# Nanobody swaps against a UBP-type domain

A glutamate ringed by hydrogen bonds marked the site where a nanobody met its target, a UBP-type domain-containing protein. Every structure and every effect on binding described here came from a computer model, not from measurement.

Target sequence, possibly one domain of the protein: MATCEHVRSLPAQDPAPNTPDGCEECLALGARWVHLRLCLGCGHVGCCDSSPNKHASAHFEKEGHPVARSFEPGEDWRWCFVDELIV

Starting nanobody: EVQLVESGGGVVQPGRSLRLSCAASGFPIRSGGMHWVRQAPGKGLEWIGNIASRGSTHYNPSLKSLVTISRDDSTNTLYLQMNSLRAEDTAIYYCARLSGFGGRNYLDFNYWGKGTLVTVSS

Predicted complex (target, then binder):
Amino acid sequence: MATCEHVRSLPAQDPAPNTPDGCEECLALGARWVHLRLCLGCGHVGCCDSSPNKHASAHFEKEGHPVARSFEPGEDWRWCFVDELIV
Amino acid sequence: EVQLVESGGGVVQPGRSLRLSCAASGFPIRSGGMHWVRQAPGKGLEWIGNIASRGSTHYNPSLKSLVTISRDDSTNTLYLQMNSLRAEDTAIYYCARLSGFGGRNYLDFNYWGKGTLVTVSS
Repeated sequence: MATCEHVRSLPAQDPAPNTPDGCEECLALGARWVHLRLCLGCGHVGCCDSSPNKHASAHFEKEGHPVARSFEPGEDWRWCFVDELIV
Repeated sequence: EVQLVESGGGVVQPGRSLRLSCAASGFPIRSGGMHWVRQAPGKGLEWIGNIASRGSTHYNPSLKSLVTISRDDSTNTLYLQMNSLRAEDTAIYYCARLSGFGGRNYLDFNYWGKGTLVTVSS
């Protein structure tokens, strides 16, 4: 497991998810997702890159928050968008 | 079509160095993160390190002093330099590309090469 400067600067606790039941943008659009990701910079819940709309990656492109984690049951891995690795 | 082909493996003596290559086609190698992973006989996959699209490198802490990852954007080729090789470095070495944020675990990469075998033996 690697570390990067972006993980080191995260708050001690994960933010509360903005939309615990699904991808924030997909819920507003009535769209579907495959897997959910939680932005560790702000609590945005977005859909993964296997999803039609890829809202988690779009959130990174717009807001610049570098680290998200899986928001799926039983998964605890995190992803750094800037360094493109699991952290 | 995306393709990754590793080369440079073979039999080497302990203490020697070896450079592996990974030729990428179907995409610019600099457009995303590229990774090296290995699998020793009878063991699970072990992540070696990466080079990000922006050029920064990160390494497995247990291997950090022994390996260097680089890439040549003009030849679309990823490299792994390994030094001071030991018998425990015997493994199949793979290069891999993550296609976005779709994986489910640490080593669930989207595109893999077929691997190149490195055997470290007296």

Residues were numbered sequentially along each chain, not by an antibody scheme. The glutamate, target E84, lay with D83 and L85 against the binder's CDR1 and CDR2, while CDR3 reached over target R37, D49, W77, W79, F81 and I86. Each mutant was built by swapping binder residues in the working design, the best so far, and was compared with it.

## 1. F101L

In CDR3, F101 rested against target R37, A56, A68, W77, W79 and F81, and its backbone hydrogen-bonded to R37 and D49. With leucine there, the modelled interaction stayed about the same, and the swap was not kept. L101 touched target R37, D49, W79 and F81 and retained a backbone bond to D49, suggesting that the ring's wider reach added little.

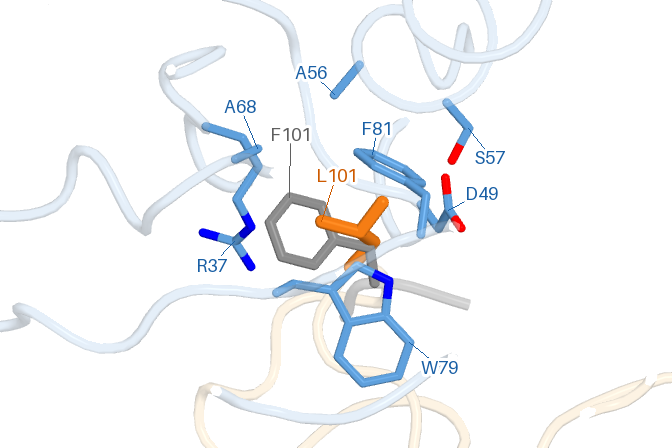
F101L, with the old side chain in gray, the new one in orange, and target residues including R37, D49, W79 and F81 in blue. In every panel, a dashed line is a polar contact in that particular model; the text counts only contacts that most of the models share.

## 2. L98D

Aspartate replaced L98, a CDR3 residue that lay against target W79. The modelled interface deteriorated, so leucine stayed. The mutant could not be placed reliably, but trading a hydrophobic contact for a charge beside a tryptophan ring was plausibly costly.

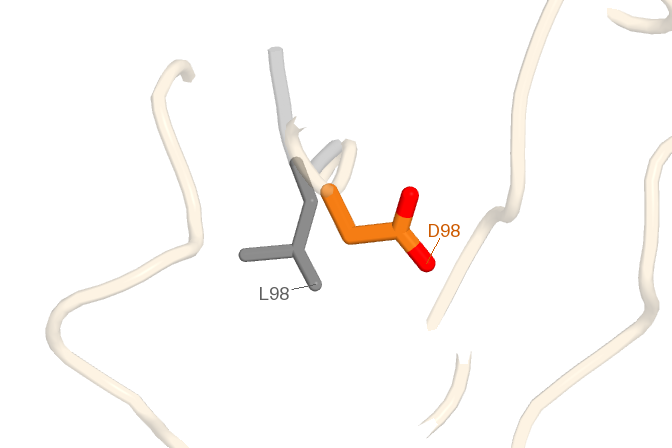
L98D, with the old binder laid onto the new pose.

## 3. H35Y

H35 in CDR1, which hydrogen-bonded to the backbone of target E84 and touched L85, became tyrosine. The swap was expected neither to help nor to hurt and was set aside. Y35 lost the L85 contact but still bonded to the E84 backbone, which may have been enough to stand in for histidine.

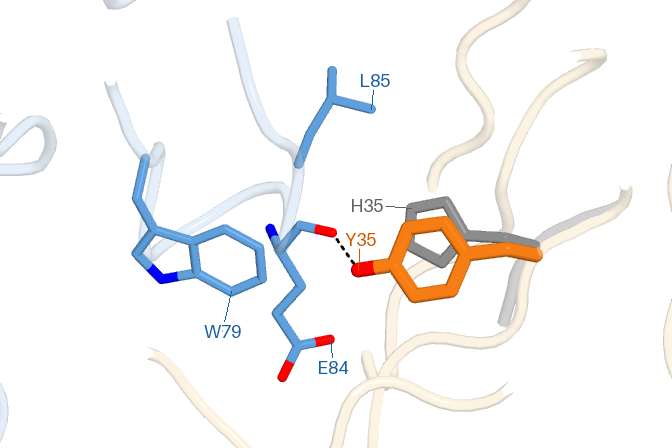
H35Y beside target W79, E84 and L85.

## 4. G103K

This mutant put lysine at G103 in CDR3, whose backbone hydrogen-bonded to target R37. The modelled interface was essentially no better or worse, and glycine remained. The new pose was too uncertain to explain why so long a side chain was tolerated.

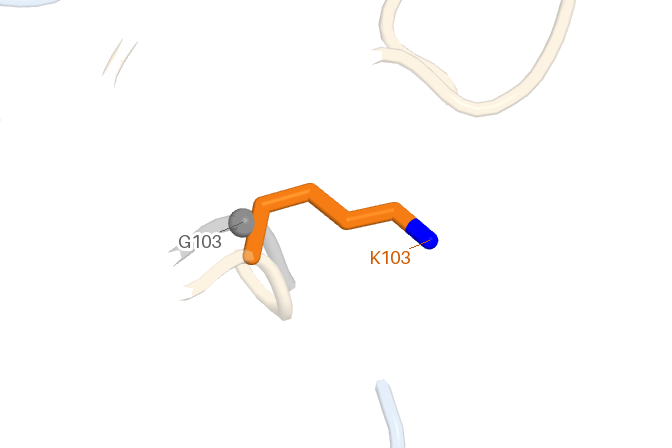
G103K, with no target residue near enough to draw.

## 5. F101Y

Tyrosine added a hydroxyl to the binder's F101 ring, which sat among target R37, W77, W79 and F81. The predicted interaction held level, leaving the working design as it was. No dependable pose emerged to show whether the hydroxyl found a partner.

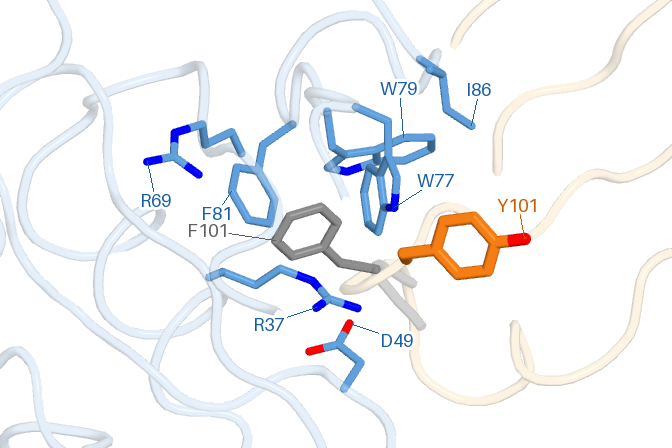
F101Y among target residues including R37, D49, W77, W79 and F81.

## 6. F101I

Branched isoleucine took the place of the same ring, which had touched target R37 and the nearby aromatics. This made little difference to the modelled interaction, and phenylalanine was retained. I101 only grazed target R37, C48 and D49, so extensive hydrophobic contact at this position seemed dispensable.

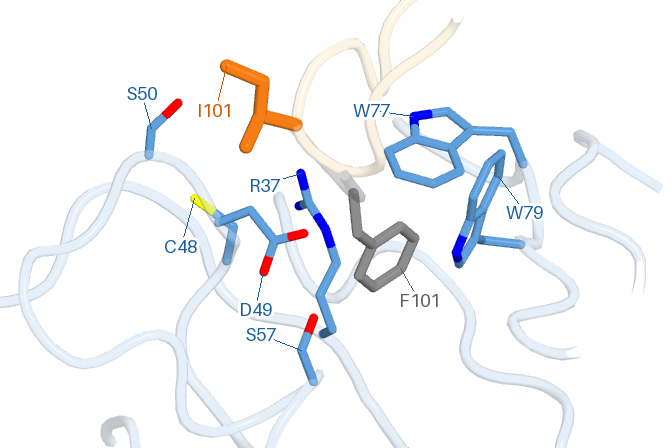
F101I with nearby target residues including R37, C48 and D49.

## 7. S31G

S31 in CDR1, which had no consistent contact with the target, was trimmed to glycine. Predicted binding hardly moved, and the swap was dropped. The mutant's placement was unsure, though the result fitted a side chain with little part in the interface.

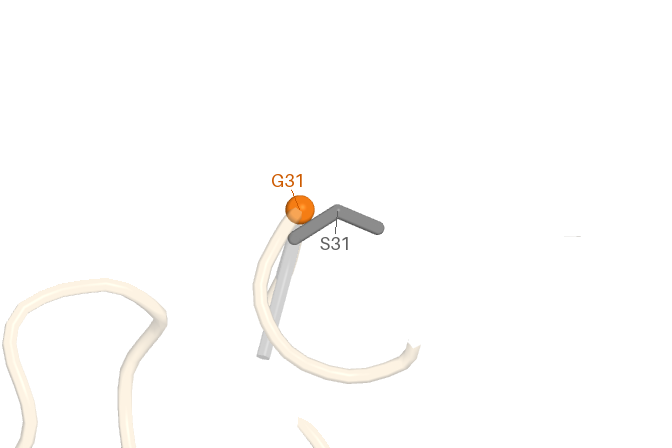
S31G, with no target residue within drawing distance.

## 8. F101D

Aspartate brought a negative charge to binder position 101, where phenylalanine had lain against target R37, W77, W79 and F81. The modelled interaction got stronger, and this mutant became the working design.

D101 formed a salt bridge with target R37, hydrogen-bonded to the D49 backbone and touched C48, W79 and F81. The charge pair, unavailable to phenylalanine, leucine, tyrosine or isoleucine, probably outweighed repulsion from the nearby target D49. Elsewhere, binder G103 gained a backbone bond to target W77, while binder H35 and N50 lost their bonds to the E84 backbone and H35 eased away from target L85.

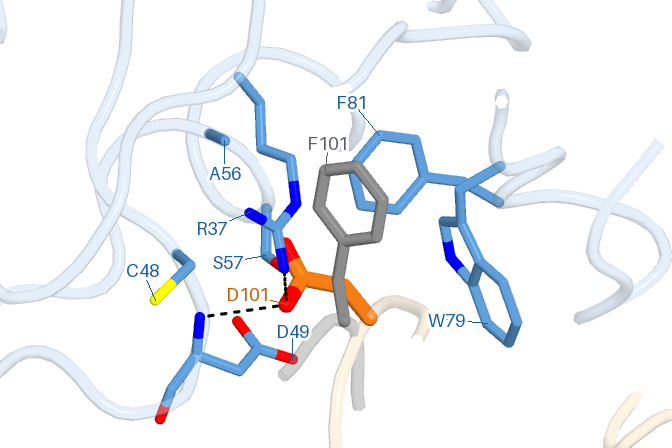
F101D amid target residues including R37, C48, D49, W79 and F81.

## 9. S53Y

In CDR2, S53 held target E84 through both backbone and side-chain hydrogen bonds. Swapping it for tyrosine made the modelled interaction far weaker, and serine stayed. No trustworthy pose was found, but tyrosine's hydroxyl probably sat too far from the backbone to reproduce serine's compact grip on the glutamate.

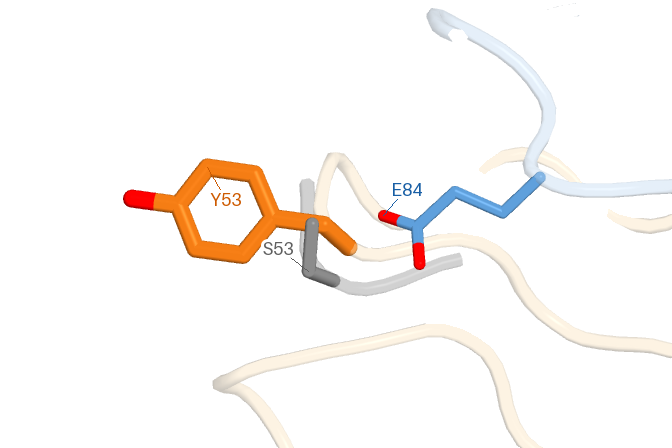
S53Y next to target E84.

## 10. H35W

Tryptophan replaced binder H35, which by now only brushed target E84 and L85. The swap was expected to hurt and was discarded. Its contacts could not be established. Tyrosine had been tolerated here in the starting design, so the larger double ring may have exceeded the available room.

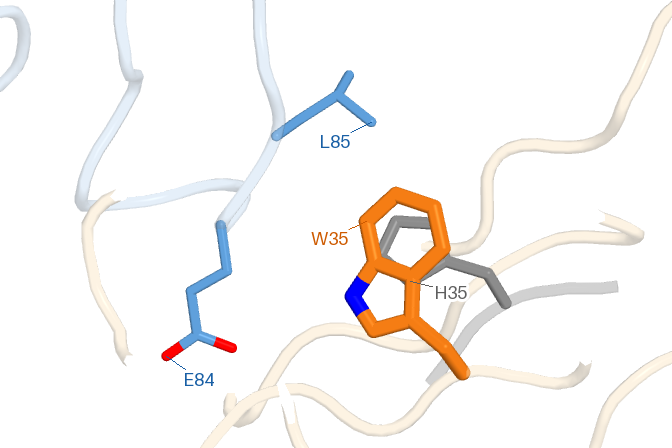
H35W alongside target E84 and L85.

## 11. L98Y and N105G

Two CDR3 swaps came together: tyrosine for L98, which touched target W79, and glycine for N105, which skimmed target I86. The modelled interface improved greatly, and both entered the working design.

Y98 spanned target W79 and I86, whereas G105 made only faint contact with W77 and I86. Binder H35 and N50 regained their bonds to the target's E84 backbone, and H35 took over from N50 against L85, though binder G103 lost its bond to W77. The tyrosine's broader coverage was a plausible contributor, but this mutant alone could not divide the credit.

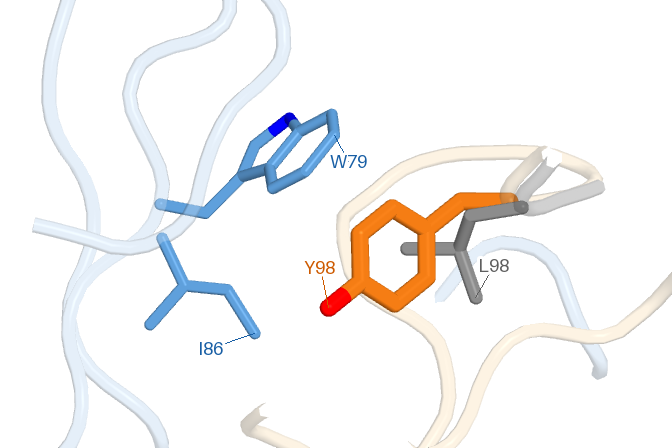
L98Y with target W79 and I86.

## 12. G102L

G102 in CDR3, lightly touching target R37, W77, W79 and I86, became leucine. Predicted binding weakened sharply, so glycine was kept. L102 met target W79 and binder N50 regained contact with L85, neither of which explained the loss. The loop may have needed glycine's small size or backbone freedom beside D101.

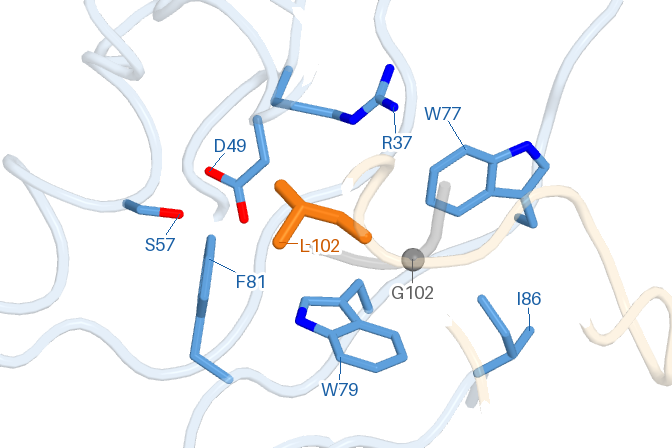
G102L among target residues including R37, W77, W79 and I86.

## 13. G105R

Arginine went in at binder G105, which had glancing contact with target W77 and I86. The modelled interaction got weaker, and the swap was rejected. R105 touched the same pair just as lightly. Binder H58 gained a hydrogen bond to target D83, but binder N50 and G103 lost theirs to E84 and R37, hinting that a side chain here disturbed the wider fit.

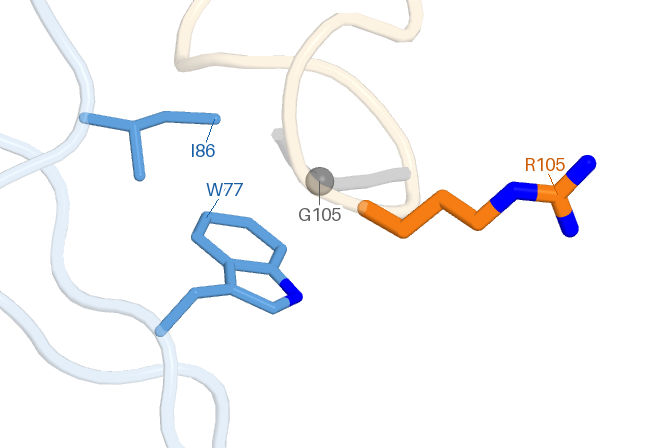
G105R near target W77 and I86.

## 14. Y98L

Binder Y98, lying across target W79 and I86, was returned to leucine with G105 left in place. The modelled interface deteriorated, and tyrosine stayed. L98 reached only W79, binder Y106 lost its contact with I86, and the salt bridge from binder R54 to target D83 disappeared. This isolated a contribution from Y98, probably through its reach to I86, without settling how much N105G had added.

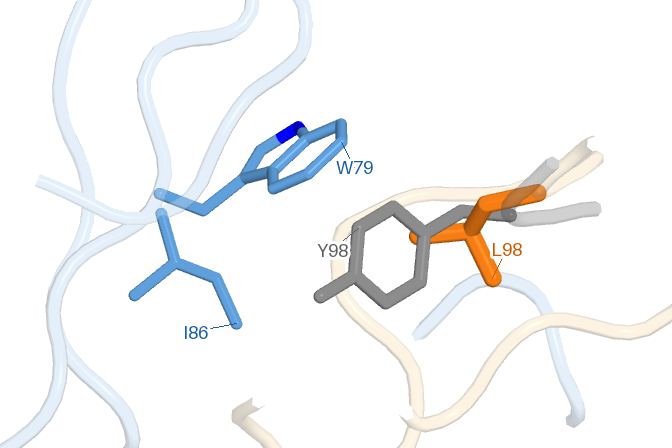
Y98L beside target W79 and I86.

## 15. Y106P

Proline replaced Y106 in CDR3, which leaned on target M1 and I86. The result was a stronger modelled interaction, and the swap was carried forward. P106 sat against target W77 and I86, and binder N50 picked up contact with L85. Proline's compact ring may have suited this nonpolar patch while also steadying a glycine-rich loop.

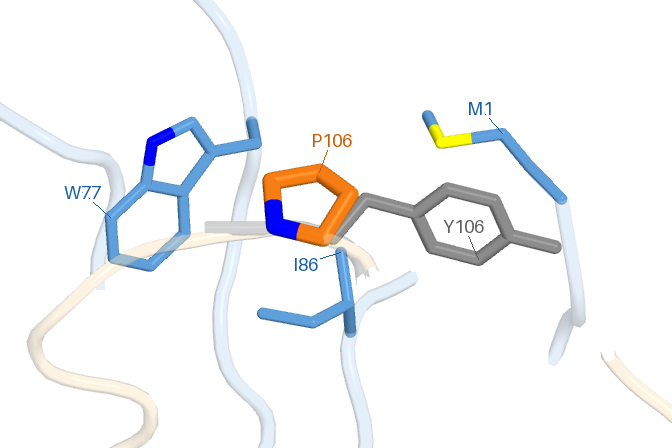
Y106P with target M1, W77 and I86.

## 16. G105S

Binder G105, still just brushing target W77 and I86, became serine. This was expected to hurt badly, and the working design kept glycine. S105 grazed only W77, and binder N50 lost contact with target L85, changes that seemed too modest to explain the drop. Since both a small and a large side chain had fared poorly, the loop perhaps relied on a backbone shape easiest for glycine.

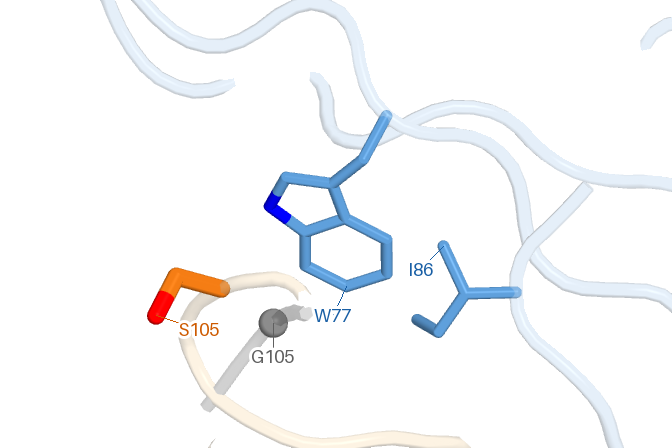
G105S alongside target W77 and I86.

## 17. G100F and D101T

In CDR3, phenylalanine replaced G100, which skimmed target D49 and W79, and threonine replaced D101, which paired with target R37 and hydrogen-bonded to D49. The modelled interface deteriorated severely, and neither swap was kept. F100 lay against D49, while T101 touched target W79 and F81 without the salt bridge or hydrogen bonds. The lost polar contacts, the added bulk or both could have been responsible.

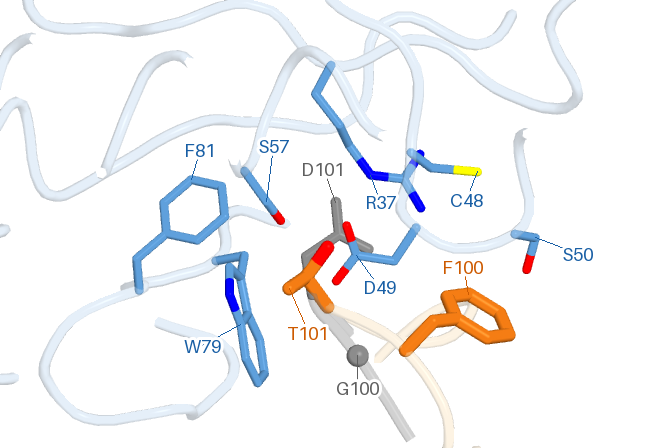
G100F and D101T among target residues including R37, D49, W79 and F81.

## The resulting design

The best design overall was mutant 15, carrying L98Y, F101D, N105G and Y106P, all in CDR3. Its modelled interaction was far stronger than the starting nanobody's, and its interface was predicted with confidence.

Final nanobody: EVQLVESGGGVVQPGRSLRLSCAASGFPIRSGGMHWVRQAPGKGLEWIGNIASRGSTHYNPSLKSLVTISRDDSTNTLYLQMNSLRAEDTAIYYCARYSGDGGRGPLDFNYWGKGTLVTVSS

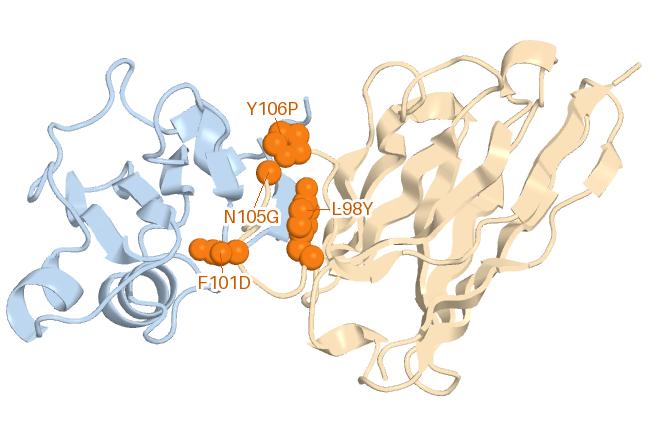
The whole final complex, with the target in pale blue, the binder in pale orange and the side chains that differ from the start as orange spheres.

## What the target wanted from a binder

Around target D83 and E84, the predictions favored a hydrogen-bonding network, supplied by binder G33, H35, N50, S53 and S56, with a small polar side chain at 53. Binder W47 and H58 helped cover the adjacent target L85. Of these positions, only 35 and 53 were varied.

In CDR3, they favored aspartate at 101 to pair with target R37, tyrosine at 98 to span W79 and I86, and proline at 106 against W77 and I86. Glycine was the preferred residue at binder positions 102 and 105, despite making little contact.

The predictions argued against aspartate at binder position 98, tyrosine at 53, tryptophan at 35, added side chains at 102 or 105, and the combination of G100F with D101T. An added negative charge was expected to help where it faced the target's arginine, and to hurt where it replaced a contact with tryptophan alone.